Binding an acidic surface with a helical minibinder

A protein surface rich in aspartate and glutamate is comfortable in water, and a binder that covers it must make up for the water it displaces. Our target, a DUF7448 domain-containing protein, poses this problem at a site built mostly from loops, where carboxylates lie among exposed backbone groups and a few nonpolar side chains. The binder has 64 residues and two helices.

Target sequence: MKVVEIFKGKVDYCLRFEDGSVLFSNHDRECCEHHWLDFSGLTLEDFEGLNFNLESDNFFERIQGYGIALLPTNGHPVRVPGYGGNNGYYSDQLDLILERPGMETKIYDITECQEIND

Starting binder: PSPAQKAILMKQFKQLKKQQRLQYRQLSAQLKSIASAKESNRRLLQFRAESKRQRKAARAIIAQ

Predicted structure:
């Protein structure tokens, strides 16, 4: 499954795959804190020729303190940094969300996969 | 609360966040073996909603 679009969703940037699947990060905001994976620094050239198996949970790996690596079946990983801004008063929880057409949403806890600034 | 009391409450709040994160992961792992994806998502979202309420209550105490 190939990436066909990088676009700004409702809250932040998302990846769209050729089958209509969408990948993005989510944090349930309590106030003024922000936690996200930053897809905005990527271009379609970064995904050129890369294929992903979205049927498996192994399409990514966690990089503690940094973000994630997207793991194609046929090339080098694509790294996505994660960030957080929080004064210590709110949750710093971060999810990776995969929505596939006709399938139940997959939610992956990636809370350790971010650089948090106070 | 005094500055010293606020420091104690903030430490307790940090521990609450850590406990909630560990409990979420334990619940998620447990549900993979016994529940459908839809039911697992529903129960995990319920756990997060309750955790959010608990954190809100804890913050209200600190802000007094």
């Amino acid at each position: 499954m190939k990436v066909v679009e990088i676009f700004k969703g409702k809250v932040d940037y998302c990846l769209r795959f050729e089958d209509g699947s969408v990948l993005f990060s989510n944090h349930d905001r309590e106030c003024c804190e922000h936690h996200w994976l930053d897809f905005s620094g990527l271009t379609l050239e970064d995904f050129e020729g890369l294929n992903f198996n979205l049927e498996s949970d192994n399409f990514f790996e966690r990089i503690q303190g940094y973000g994630i690596a997207l793991l194609p079946t046929n090339g080098h990983p694509v790294r996505v940094p994660g960030y957080g801004g929080n004064n210590g008063y709110y949750s710093d929880q971060l999810d990776l969300i995969l929505e596939r057409p006709g399938m139940e949403t997959k939610i992956y806890d990636i809370t350790e996969c971010q650089e948090i600034n106070d | 609360p005094s500055p010293a009391q606020k420091a104690i409450l903030m430490k307790q709040f940090k521990q609450l966040k850590k406990q909630q994160r560990l409990q979420y992961r334990q619940l998620s792992a447990q549900l993979k073996s016994i529940a459908s994806a839809k039911e697992s998502n529903r129960r995990l979202l319920q756990f997060r909603a309750e955790s959010k309420r608990q954190r809100k209550a804890a913050r209200a105490i600190i802000a007094q």

All structures and binding outcomes here are computed, and none is measured. Each mutant is made from the working design, the best so far, and compared with it. Residues belong to the binder unless marked as the target's.

Introducing N41H is predicted to lower binding sharply. N41, on helix 2, hydrogen bonds to target E104 and the backbone of target T105. Histidine lies against target I107 instead, and R25 loses its salt bridges to target D109 and E112. R21 picks up target D109, which apparently does not compensate.

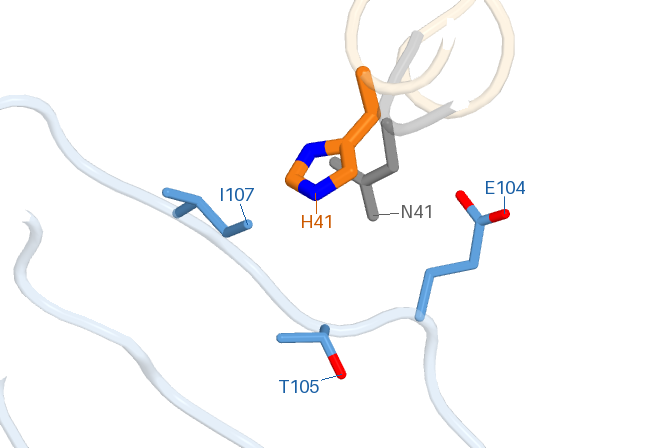
N41H near target E104, T105 and I107, with the old side chain gray, the new one orange and target residues blue. Only one of the repeated predictions is pictured each time, with dashes for its possible hydrogen bonds; the text follows the consensus of the predictions, so the two can differ.

Consider R25Y+R55H, which worsens predicted binding. On helix 1, Y25 touches target Q64 and E112 but cannot keep arginine's salt bridges. On helix 2, H55 gives up the bridge to target E30 and the contact with target S91. The binder shifts, loosening its hold on target E104. Lost charge pairing is a likely cause, though the two mutations cannot be separated.

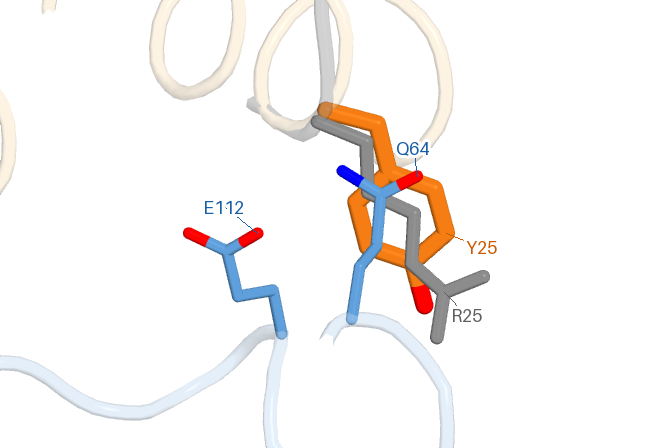
R25Y near target Q64 and E112, with the old binder laid onto the new pose.

The F13E+R25Y+N41I+R59N change seems to hurt badly in the model. No reliable placement emerges, so we can reason only from what is removed: F13's ring against target Y89, N41's hydrogen bonds, and the salt bridges of R25 and R59. Any of these losses could contribute.

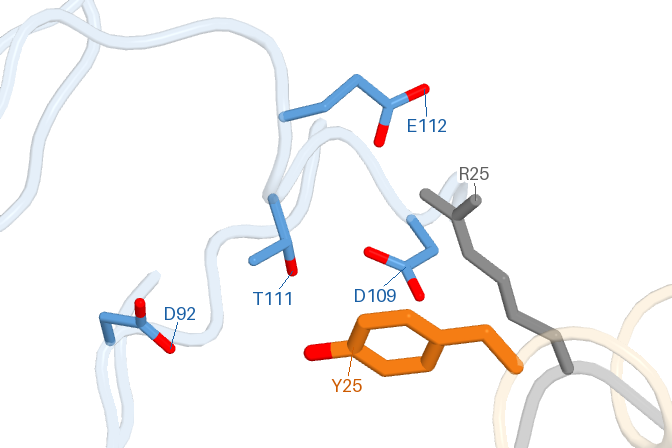
R25Y near target D92, D109, T111 and E112, with the mutant laid onto the earlier design's pose.

For R59D against this target, the prediction is strongly unfavorable. R59, late in helix 2, pairs with target E30, hydrogen bonds to the backbone of target Y89, and rests against target Y89 and Y90. The mutant's position is uncertain, but aspartate is probably too short for these jobs and would face a like charge.

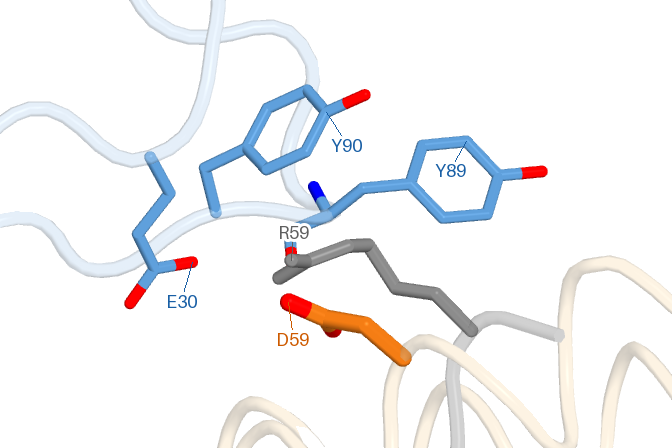
R59D near target E30, Y89 and Y90.

Introducing K52H is expected to lower binding. K52, on helix 2, forms a salt bridge with target D28 and a hydrogen bond to the backbone of target R29. Histidine keeps only a contact with target E30, suggesting that this loop needs lysine's reach and charge.

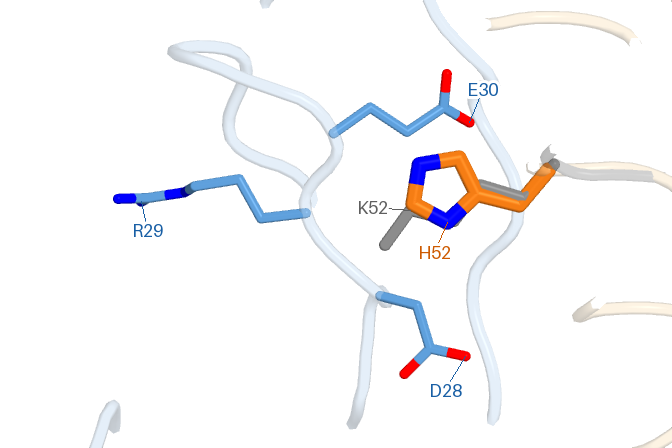
K52H near target D28, R29 and E30.

Consider S28L+K38R, which improves predicted binding. Serine at position 28 of helix 1 has no steady partner, whereas leucine meets I107 on a target strand. R21 gains a bridge to target D109, and Y24 settles against target Q93 and hydrogen bonds to target D95. Meanwhile positions 37, 38 and 41 let go of target E104. The new nonpolar contact plausibly helps, although neither mutation is tested alone. This becomes the working design.

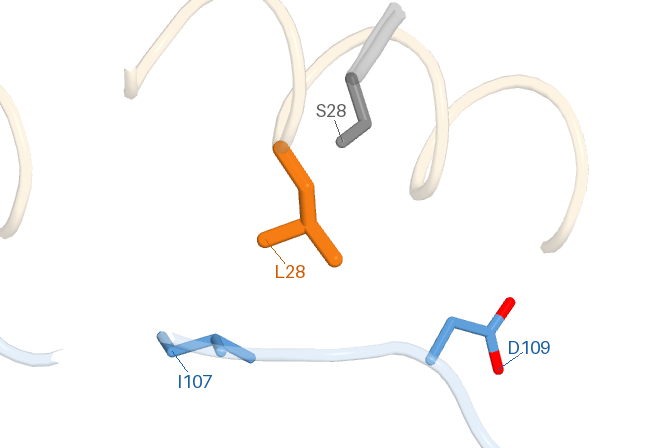
S28L near target I107 and D109.

The M10K change seems to do little to modelled binding. M10, early in helix 1, lies against target Y89. Lysine only grazes that loop, while I62 gains contact with the same tyrosine, perhaps offsetting the loss. The working design keeps methionine.

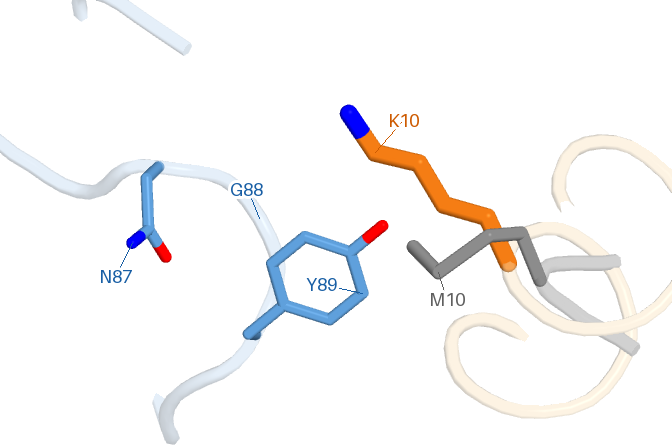
M10K near target N87, G88 and Y89.

For S40R, the prediction is favorable. Serine on helix 2 scarcely reaches target E104, while arginine lies along it and forms a salt bridge. Length and positive charge together seem to recover a carboxylate that the binder had largely left. We carry S40R forward.

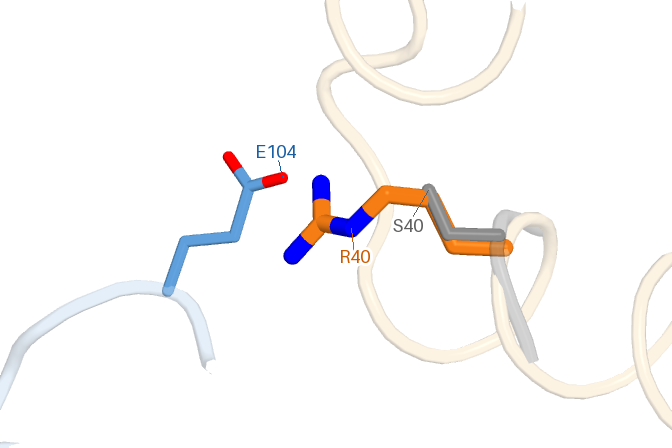
S40R near target E104.

Introducing R21L is predicted to lower binding. R21, on helix 1, now bridges to target D109 and E112 and touches target T111. Leucine keeps only the threonine contact. A new bridge from K17 to target D92 apparently cannot replace the lost ion pairs.

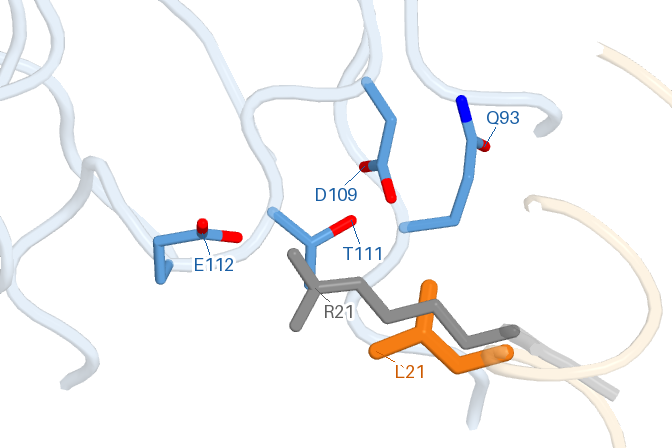
R21L near target Q93, D109, T111 and E112.

Consider F13W+L31I+K32D+R48Q, which greatly worsens predicted binding. W13 adds contact with target Y90 and a hydrogen bond to the backbone of target G88, while I31 loses a marginal contact. D32, however, puts a negative charge near target E104, and Q48 loses the salt bridge to target D95. The charge changes are the likely culprits, and tryptophan's own effect is unknown.

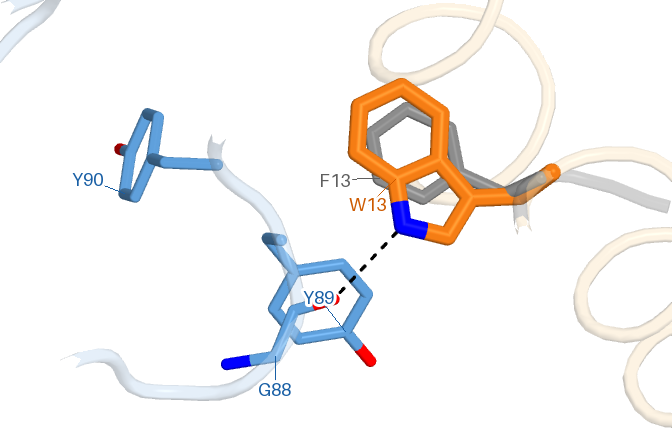
F13W near target G88, Y89 and Y90.

The P1N+M10K+S51G+A58M change seems to help in the model. K10 lies against target Y89 as methionine does, and the other positions have no steady target contact before or after. The contacts do not explain the gain. All four mutations enter the working design.

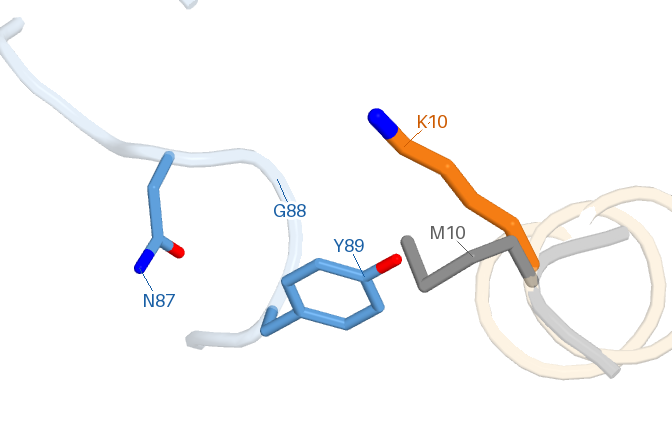
M10K near target N87, G88 and Y89.

For R21L in this new background, the prediction is unfavorable. Leucine again keeps target T111 and forfeits the bridges to target D109 and E112, while K17 pairs with target D92. Y24 also leaves target Q93, and L44 leaves target I107, so the cost may extend beyond the mutated position.

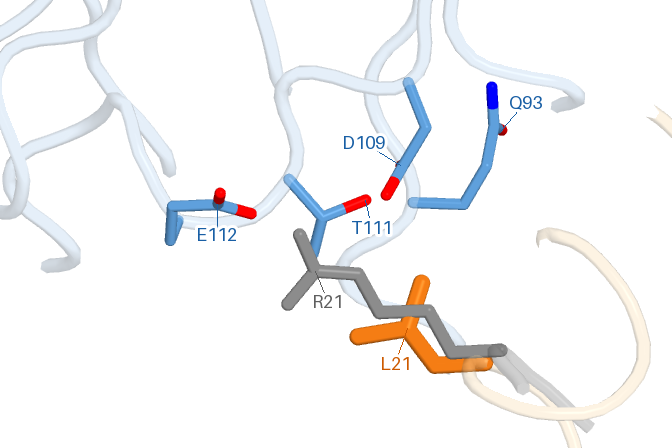
R21L beside target Q93, D109, T111 and E112.

Introducing K14L+R21L is expected to lower binding. K14, on helix 1, has no steady partner, and leucine there merely brushes target G88. The other contacts change as with R21L alone, so the missing arginine probably accounts for the result.

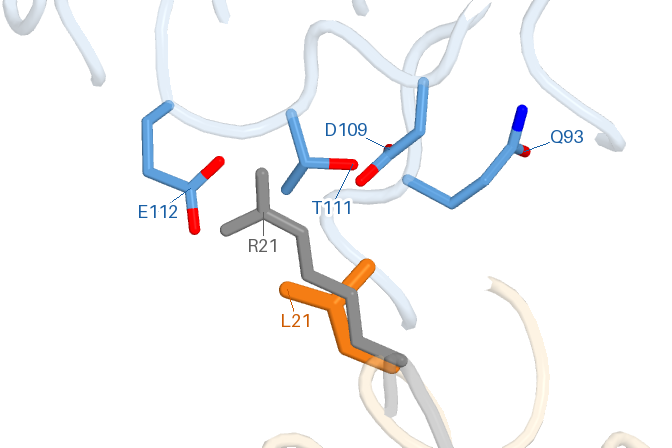
R21L with target Q93, D109, T111 and E112.

Consider I34L+K52R+R55Q+R59L, which severely worsens predicted binding. I34, in the connecting loop, is at the edge of the interface, but K52, R55 and R59 hold the target loop containing D28 and E30. The model cannot place the mutant reliably. R52 preserves its charge, so the neutral residues at 55 and 59 are the more natural suspects.

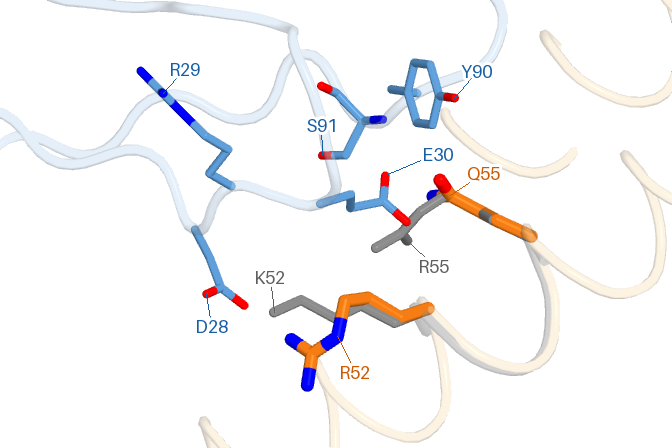
K52R and R55Q near target D28, R29, E30, Y90 and S91, with the mutant laid onto the earlier design's pose.

The A35S change seems to leave modelled binding about the same. Neither side chain at this loop position makes steady contact with the target, so the added hydroxyl presumably stays in water. It is not carried forward.

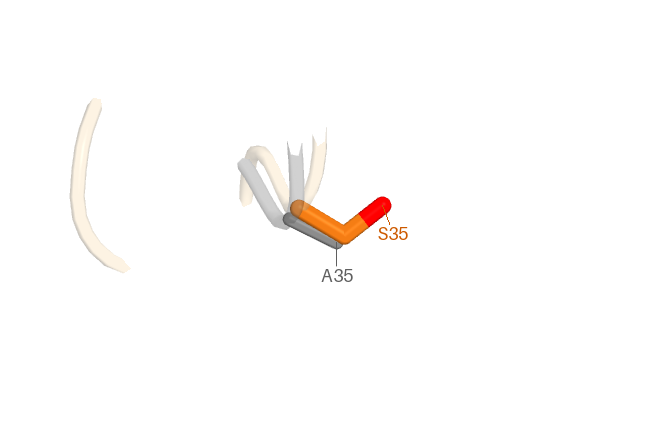
A35S, with no target residue close enough to draw.

For K17N+Y24Q+L28I+R48N, the prediction is strongly unfavorable. In the working design, K17 hydrogen bonds to the backbone of target Y90, Y24 and R48 share target D95, and L28 covers target I107. The mutant has no dependable bound arrangement. Reduced reach and charge may be responsible, but we cannot single out one mutation.

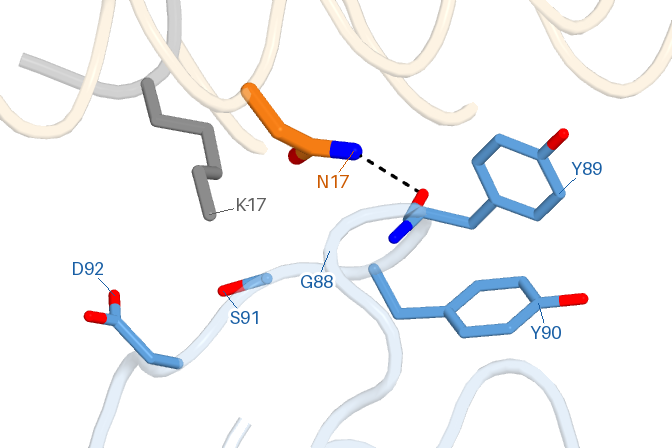
K17N near target G88, Y89, Y90, S91 and D92.

Introducing Q23E+A49Q is predicted to leave binding roughly intact. Neither helical position engages the target before or after, which suggests that an added carboxylate is tolerable away from the interface. The working design is unchanged.

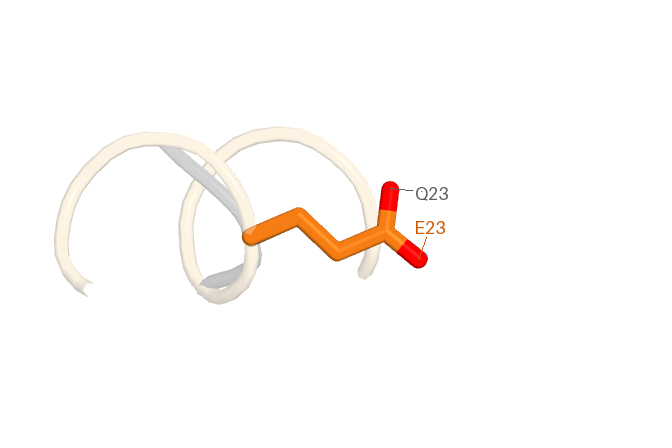
Q23E, with no target residue close enough to draw.

Consider K10M+L28S+R40S+M58A, which greatly worsens predicted binding. These mutations restore four starting residues. M10 still meets target Y89, and position 58 remains out of contact. S28 loses target I107, S40 loses target E104, and Y24 leaves target Q93 and D95. R38 takes over the bridge to target E104, apparently without making up the difference. This fits the earlier gains involving positions 28 and 40, though it isolates neither.

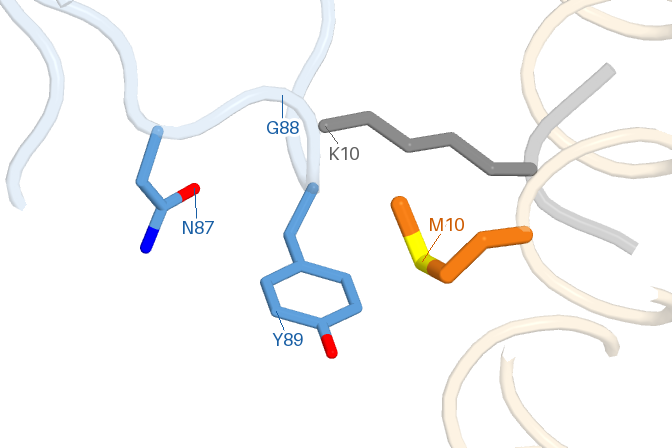
K10M near target N87, G88 and Y89.

The K10Y+R21L change seems to hurt in the model. Y10 keeps contact with target Y89 and adds a hydrogen bond to the backbone of target G88. L21 once more lacks the bridges to target D109 and E112, and whatever tyrosine contributes does not appear to cover that loss.

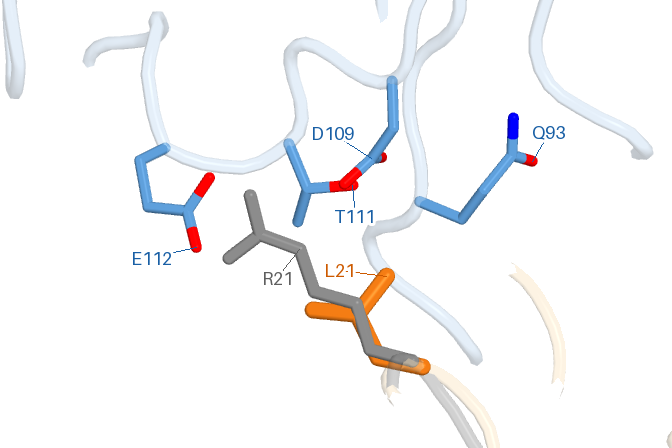
R21L alongside target Q93, D109, T111 and E112.

The best design overall is therefore P1N+M10K+S28L+K38R+S40R+S51G+A58M. It is predicted to bind far better than the starting binder, and its interface is modelled with confidence.

Final binder: NSPAQKAILKKQFKQLKKQQRLQYRQLLAQLKSIASARERNRRLLQFRAEGKRQRKAMRAIIAQ

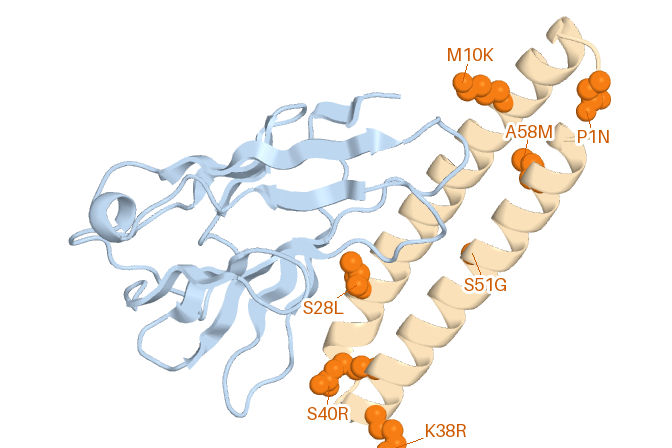
The whole final complex, with the target pale blue, the binder pale orange and side chains that differ from the start as orange spheres.

For this target, the predictions favor long, positively charged side chains placed opposite its carboxylates. On helix 1, R21 and R25 pair with target D109 and E112. On helix 2, R40 meets target E104, R48 meets target D95, K52 meets target D28, and R55 and R59 meet target E30. Single mutations give the clearest support at positions 21, 40, 52 and 59.

Among these charges, the favored design sets nonpolar L28 and L44 against target I107, and gathers F13, I62 and a methionine or lysine at position 10 around target Y89. Y24 supplies a ring and a hydrogen bond at target Q93 and D95, and K17 reaches the backbone of target Y90. The predictions argue against shortening or neutralizing the paired basic residues, placing acids near target carboxylates, and trading a salt bridge for nonpolar contact alone.